# Shaping a minibinder against TsaB

The site on this target poses a problem of mixed chemistry. Its helices expose methionine, isoleucine and phenylalanine close to arginine and lysine, while the adjoining loops offer acidic side chains and backbone polar groups. A binder has to cover the nonpolar surface without stranding charges or hydrogen-bonding groups away from water.

The target is TsaB from Eubacteriales, the type 1 dimerization subunit of the tRNA (adenosine(37)-N6)-threonylcarbamoyltransferase complex, and the binder is a helical miniprotein of 84 residues. All structures and binding effects here are inferred by computation, not observed.

Target sequence: MSNFLAIDTSSRYLTVLAVKGEKKVLKYLNDCAMKHSVRLMGVIDGALKEAALTPAECDFFAAVTGPGSFTGIRIGISAAKGFAAGADKPLLAITSFDLLAYNVTDENFYTVIDAAHGHYYACGYGRGGEVVFPPAYVSAEEVASFGKPLYGFEELPFENYTRLDAGSCLFAAATENAHKASDTLGALYVRKSQAEEGRR

Starting binder: MSLEEIKEEILEELKKLKEKYGNYRYDVEYELLQLLLDVVEEGDKEIKEMVYENAKRALPLVKNYSPKAAKKYKEVIEILEKMQ

The predicted pose of the binder on its target:
Amino acid sequence: MSNFLAIDTSSRYLTVLAVKGEKKVLKYLNDCAMKHSVRLMGVIDGALKEAALTPAECDFFAAVTGPGSFTGIRIGISAAKGFAAGADKPLLAITSFDLLAYNVTDENFYTVIDAAHGHYYACGYGRGGEVVFPPAYVSAEEVASFGKPLYGFEELPFENYTRLDAGSCLFAAATENAHKASDTLGALYVRKSQAEEGRR
Amino acid sequence: MSLEEIKEEILEELKKLKEKYGNYRYDVEYELLQLLLDVVEEGDKEIKEMVYENAKRALPLVKNYSPKAAKKYKEVIEILEKMQ
Repeated sequence: MSNFLAIDTSSRYLTVLAVKGEKKVLKYLNDCAMKHSVRLMGVIDGALKEAALTPAECDFFAAVTGPGSFTGIRIGISAAKGFAAGADKPLLAITSFDLLAYNVTDENFYTVIDAAHGHYYACGYGRGGEVVFPPAYVSAEEVASFGKPLYGFEELPFENYTRLDAGSCLFAAATENAHKASDTLGALYVRKSQAEEGRR
Repeated sequence: MSLEEIKEEILEELKKLKEKYGNYRYDVEYELLQLLLDVVEEGDKEIKEMVYENAKRALPLVKNYSPKAAKKYKEVIEILEKMQ
């Protein structure tokens, strides 16, 4: 069993997971509005202490790379890179879509993430987890027209929509993909941040 | 130095890092420069406060594990304080 720290700062919630052996320490802040990411380092420190886990004992550091809140994602990635550089350990990138998809048993489904302004990031999956609808920025009407089961982490106004538990999804995604830990980690952009879109 | 001059320097450094390293491994500098760019371009007090509070809280913890990363967090704090 790998020892690791995993960070999800991609949405309105904050998830920090510290795993040492069979011990799992989950910190989840729901509905923290715009301020959950600034609490991140204190939450990480608390999780590590409760797990009796040092950064040096980690096999890798994981971060959710998006899509989602651009500023939040970068704060989480910066923390993971800081720990990984200090401990000389690899990084694991988990997309927000893969975070959901590893916990879905349907053959054909979509993962949906609130992108604000009546829009969503969506990714569609077929048999064997094959991506059949590449990551895209879509309207609520488009999501409603998919005609397949929908999965996400937040309350969303769609029929045939199941809300998954972010903490258990993060544990599953990190443990299933531990072998993919590497020296690289970067944000996934389905839509550029407002700052990046302002650069023309 | 004006905000426009600060922005251009950030963009030039980001370009150099990206050309030299791609998605630079272990490069906290790349991510922190992206955060500073978000602050400069948006002018949003909320984004500035998020980045500032994160850097202030990260510095004492990161200092124990990565002096290089701690130096970059300290630089971010100093720039944000100068932007007023």

Each candidate changes the parent, meaning the best binder so far, and is compared with it.

## Y26G/A58M

Binder Tyr26, in a loop, packs against target Ala84, Ala85 and Asp183 and hydrogen-bonds to Asp183 and the Lys89 backbone. Binder Ala58, in helix 3, touches target Met41. Scored against the parent, Y26G/A58M is predicted to bind about equally well, so the parent stays.

The binder shifts position. Gly26 only grazes the target, while Met58 reaches target Met41, Gly82 and Phe83. New helix packing may offset lost loop contacts, but the pair cannot be separated.

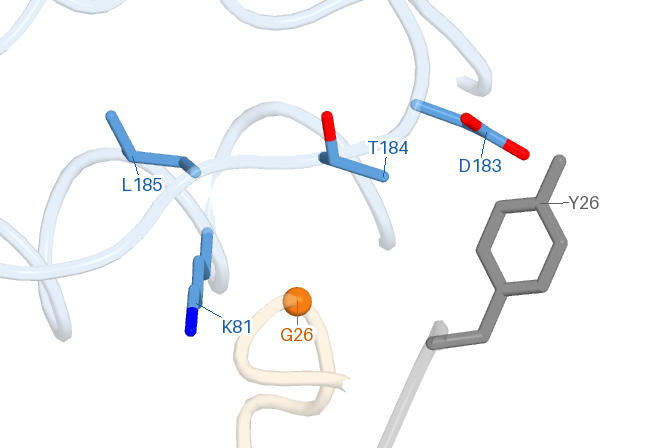
Y26G near target Lys81, Asp183, Thr184 and Leu185, with the old binder laid onto the new pose; the old side chain is gray, the new orange and the target's residues blue. These views use one predicted model apiece and draw its polar contacts as dashes; the text counts only contacts that most of the models share.

## E31W

Binder Glu31, in helix 2, lies against target Ile77, Ser78 and Lys81, forming a salt bridge with the lysine. E31W pushes predicted binding sharply downward and is dropped.

No reliable pose emerges, so the new contacts are unknown. Plausibly, the bulky indole fits poorly here, and it cannot replace the carboxylate as a partner for a positive charge.

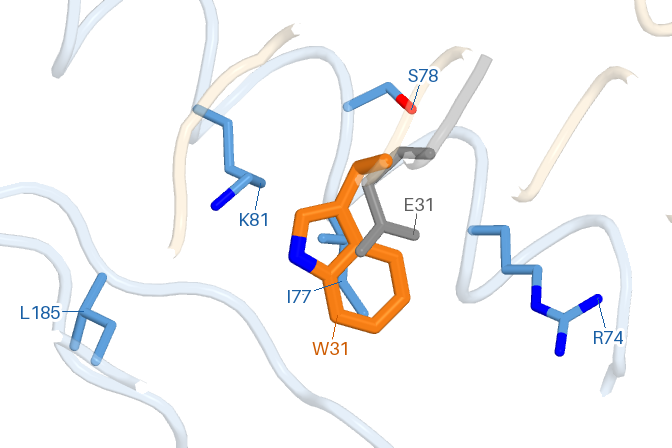
E31W with target Arg74, Ile77, Ser78, Lys81 and Leu185.

## Q34W/D38T

In helix 2, binder Gln34 rests on target Arg74, and binder Asp38 on target Ala195. Relative to the parent, predicted binding deteriorates with Q34W/D38T, and neither change is kept.

The model again cannot place the binder with confidence. Crowding by tryptophan or loss of the acidic group could be responsible.

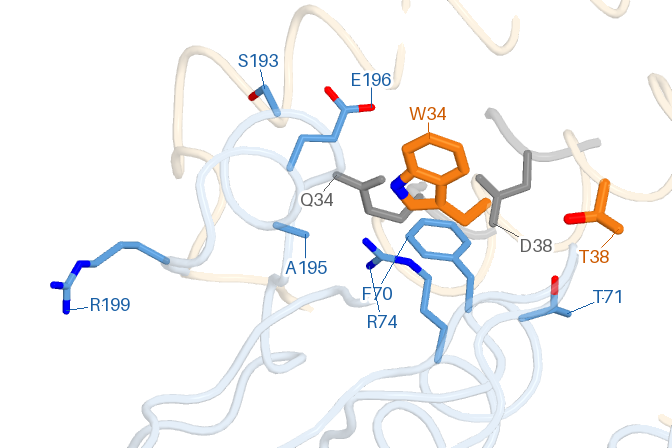
Q34W/D38T among target residues including Phe70, Thr71, Arg74 and Ala195.

## M50I

Binder Met50, in helix 3, contacts target Thr71. The M50I candidate is judged better in predicted binding and becomes the parent.

Ile50 packs against target Met34 and Val38, and binder Asn54 gains a hydrogen bond to the target's Ser37 backbone. Isoleucine is shorter and less flexible than methionine, which may let helix 3 settle more snugly on this nonpolar surface.

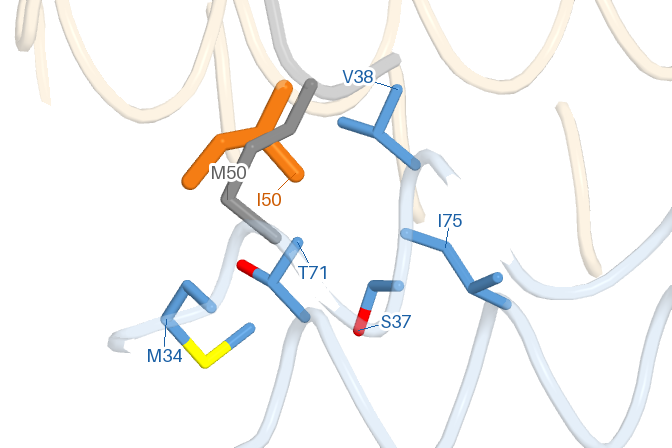
M50I with target Met34, Ser37, Val38, Thr71 and Ile75.

## N23D

Binder Asn23, in the loop, only brushes target Thr184. N23D leaves predicted binding essentially where it was and is not adopted.

Asp23 has no persistent target contact. The added charge probably stays in water, where it costs and earns little.

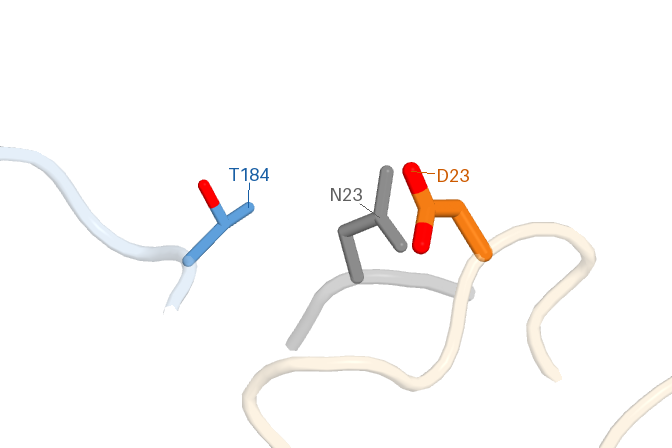
N23D beside target Thr184.

## R25A/S66N

In this parent, binder Arg25 in the loop grazes target Lys81, and binder Ser66, just past helix 3, grazes target Gly82, Ala85 and Gly86. With R25A/S66N, expected binding is about unchanged, and the parent stands.

Ala25 makes no lasting contact. Asn66 hydrogen-bonds to the target's Gly82 backbone and packs on Gly86. A new hydrogen bond need not bring a net gain, since both partners must give up bonds to water.

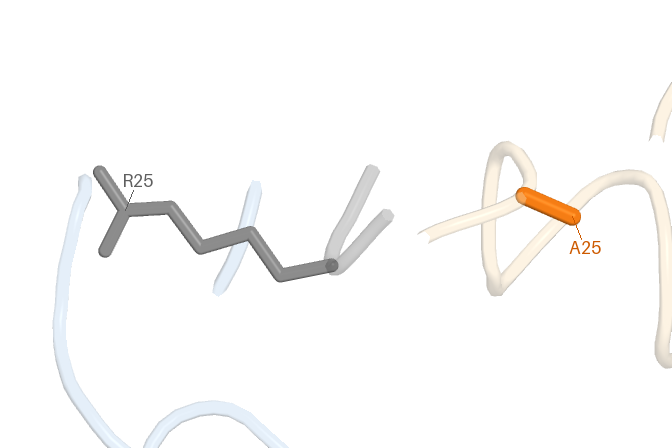
R25A, with the old binder laid onto the new pose and no target residue near enough to draw.

## V62I

Binder Val62, in helix 3, scarcely reaches target Met41. Against the parent, V62I is predicted to bind better, and it is carried forward alongside M50I.

Ile62 packs on target Met41, Gly82 and Phe83. One extra carbon apparently closes a gap, burying more nonpolar surface while preserving valine's branched shape.

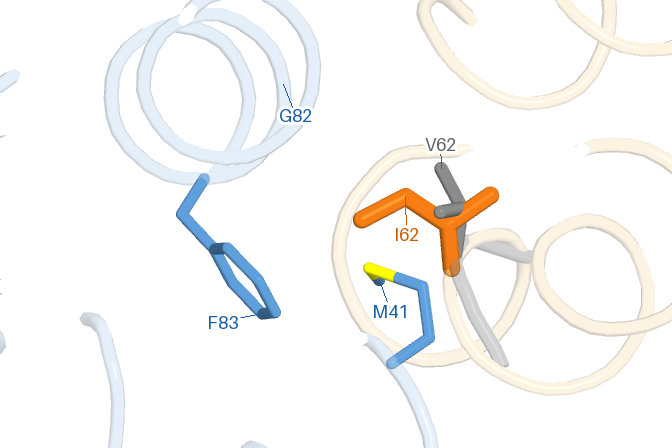
V62I with target Met41, Gly82 and Phe83.

## R25G

Binder Arg25 now makes only glancing contact with target Asp183. R25G moves predicted binding neither up nor down appreciably and is set aside.

The Gly25 backbone hydrogen-bonds to target Lys81, and binder Tyr26 gains contacts with target Ala84 and Lys89. The loop seems able to rearrange without the arginine, which fits the earlier tolerance of alanine.

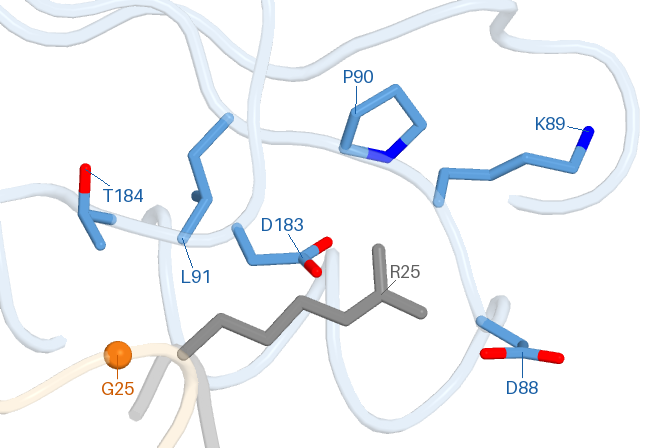
R25G near target Asp88, Lys89, Pro90, Leu91, Asp183 and Thr184.

## Q34E/N54F

Binder Gln34 leans on target Arg74. Binder Asn54, in helix 3, touches target Ile75 and hydrogen-bonds to the Ser37 backbone. For Q34E/N54F, computed binding is worse than the parent's, so the pair is discarded.

Glu34 forms a salt bridge with target Arg74, and Phe54 spreads across target Ser37, Met41, Ile75, Ser78 and Ala79. These contacts look attractive and do not explain the decline. The pose also shifts, and binder Leu35 loses target Thr71, so local gains may come at a price elsewhere.

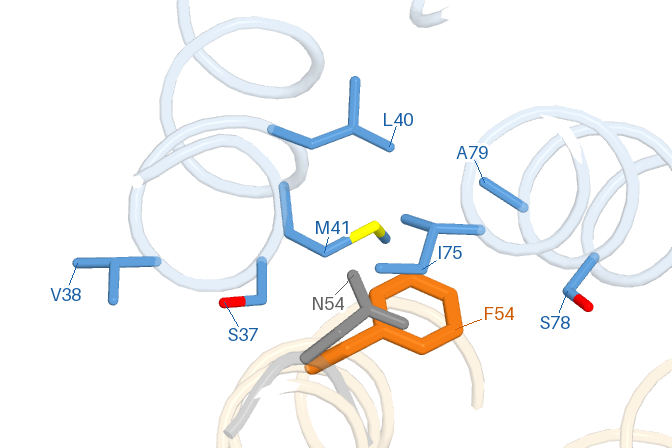
N54F among target residues including Ser37, Met41, Ile75, Ser78 and Ala79.

## E46R

Binder Glu46, in helix 3, lightly touches target Met34. E46R is judged roughly equivalent in predicted binding, and the parent is retained.

Arg46 finds no stable partner on the target. Tolerance of a charge reversal suggests that this position mostly faces solvent.

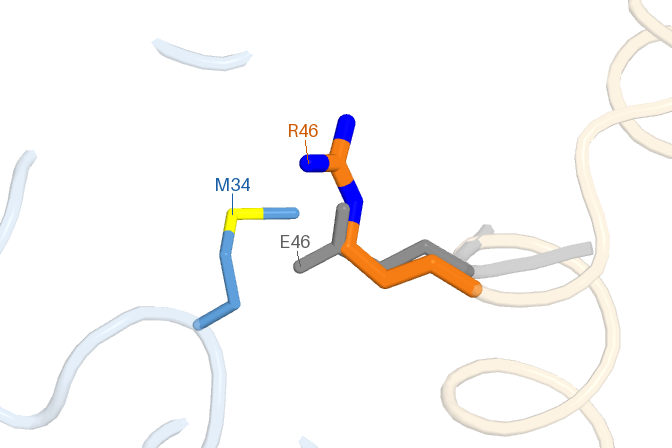
E46R beside target Met34.

## Y24Q

Binder Tyr24, in the loop, skims target Asp183. In essence, Y24Q takes predicted binding nowhere, and it is not kept.

Gln24 has no consistent target contact. The ring was probably burying too little surface to be missed.

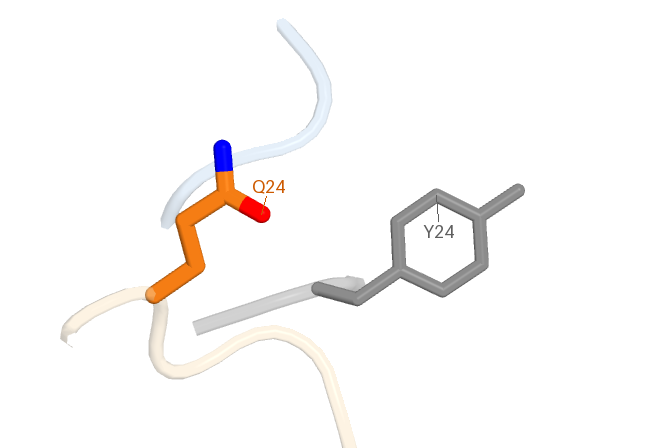
Y24Q, with the old binder laid onto the new pose and no target residue close enough to show.

## N54F/R57N

Binder Asn54 still contacts target Ile75 and the Ser37 backbone, while binder Arg57, a helical turn away, lies on target Val38. Relative to the parent, predicted binding improves with N54F/R57N, and both changes join M50I and V62I.

Phe54 again covers target Ser37, Met41, Ile75, Ser78 and Ala79, whereas Asn57 only grazes the surface. Binder Ile50 trades target Met34 for Thr71, binder Val28 reaches target Gly82, and binder Asn23 forms a backbone-to-backbone hydrogen bond with target Leu185.

The same phenylalanine contacts have now accompanied opposite outcomes from the same parent. Glu34 may have been a liability, or shortening Arg57 may help the ring settle. Neither Phe54 nor Asn57 is tested alone, so the credit belongs to the pair.

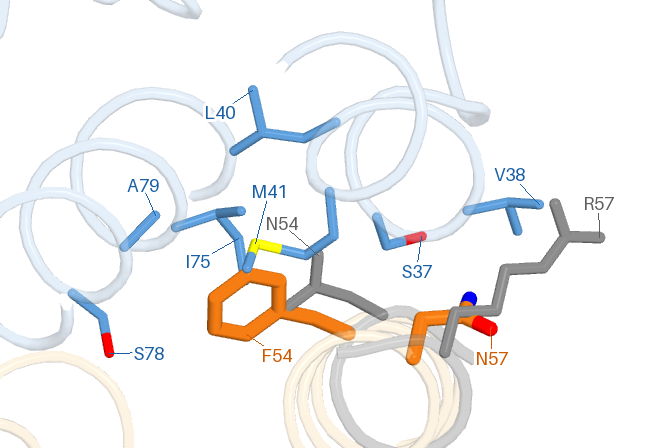
N54F/R57N among target residues including Ser37, Val38, Met41, Ile75, Ser78 and Ala79.

## Y26A/Q34E

Binder Tyr26 now packs on target Ala85 and hydrogen-bonds to target Asp88, while binder Gln34 remains against target Arg74. The Y26A/Q34E candidate is predicted to bind far worse than the parent and is rejected.

Ala26 makes packing and backbone contacts with target Asp183, and Glu34 again pairs with target Arg74. However, binder Asn23, Tyr24 and Arg25 lose their respective links to target Leu185, Asp183 and Asp88. The tyrosine may help organize this loop, although Q34E could share the blame.

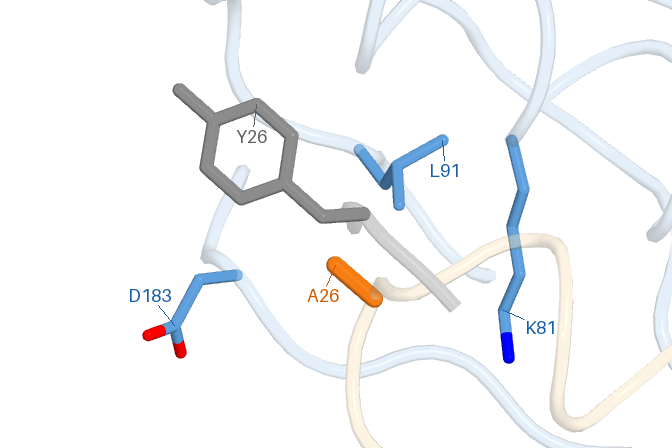
Y26A near target Lys81, Leu91 and Asp183, with the old binder laid onto the new pose.

## Y26A/N64K

Binder Tyr26 engages target Ala85 and Asp88 as before, while binder Asn64, in helix 3, has no regular target contact. Y26A/N64K drives predicted binding steeply downward, and the parent stays.

The pose shifts, Ala26 merely brushes target Lys81, Lys64 makes no steady contact, and the same loop links disappear. Y26A is the likely common cause in these two candidates, though it is never isolated. Since Y26G/A58M was tolerated in the starting binder, any need for tyrosine appears to depend on the surrounding sequence and pose.

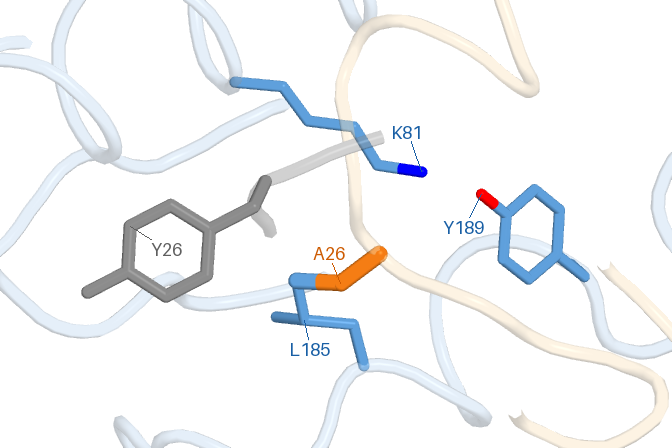
Y26A near target Lys81, Leu185 and Tyr189, with the old binder laid onto the new pose.

## I47T

Binder Ile47, in helix 3, makes slight contact with target Thr71. With I47T, predicted binding deteriorates greatly, and the change is not retained.

Thr47 has no stable target contact, and the distant loop links of binder Asn23, Tyr24 and Arg25 are lost again. So small a direct contact does not explain so large an effect. Isoleucine may support the binder's own helix packing, which a smaller, polar threonine could loosen.

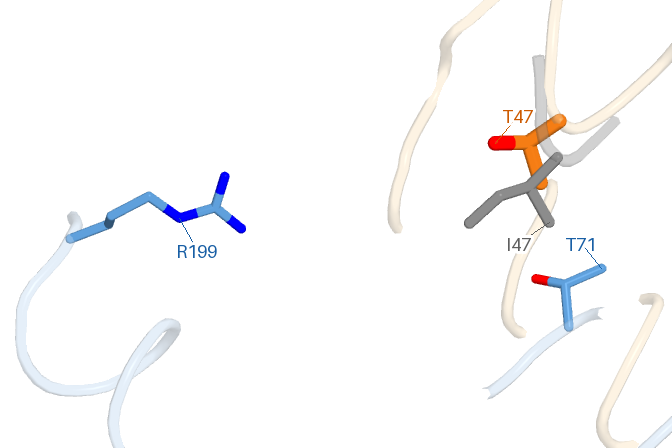
I47T with target Thr71 and Arg199.

## The resulting binder

The best design carries M50I/N54F/R57N/V62I, all in helix 3. It is predicted to bind far better than the starting binder, and its interface is modelled with confidence.

Final binder: MSLEEIKEEILEELKKLKEKYGNYRYDVEYELLQLLLDVVEEGDKEIKEIVYEFAKNALPLIKNYSPKAAKKYKEVIEILEKMQ

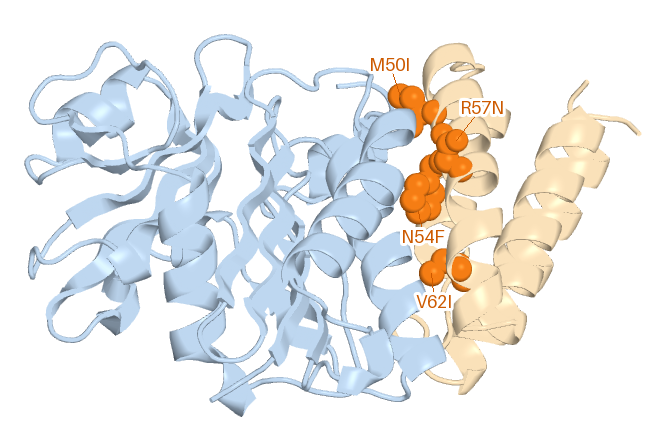
The whole final complex, with the target pale blue, the binder pale orange and the side chains that differ from the start as orange spheres.

## What this target wants

The predictions favor close nonpolar packing from binder helix 3 over target Val38, Met41, Ile75, Gly82 and Phe83. Isoleucines at binder positions 50 and 62 have the clearest support, each improving predicted binding alone. Phe54 is favored together with Asn57, while binder Ala58, Leu61 and Tyr65 complete this face.

Along helix 2, the predictions favor keeping binder Glu31, which pairs with target Arg74 in the final model, and Gln34. Every candidate with tryptophan at either position, or with Glu34, fares worse, although the position 34 changes never come alone.

In the final loop, the predictions favor retaining binder Tyr26 against target Ala85 and Asp88. Binder Arg25 forms salt bridges with target Asp88 and Asp183, but was replaceable in earlier parents, as were the side chains at binder positions 23, 24 and 46. Finally, the predictions argue against trading binder Ile47 for a small polar residue, even though it hardly touches the target.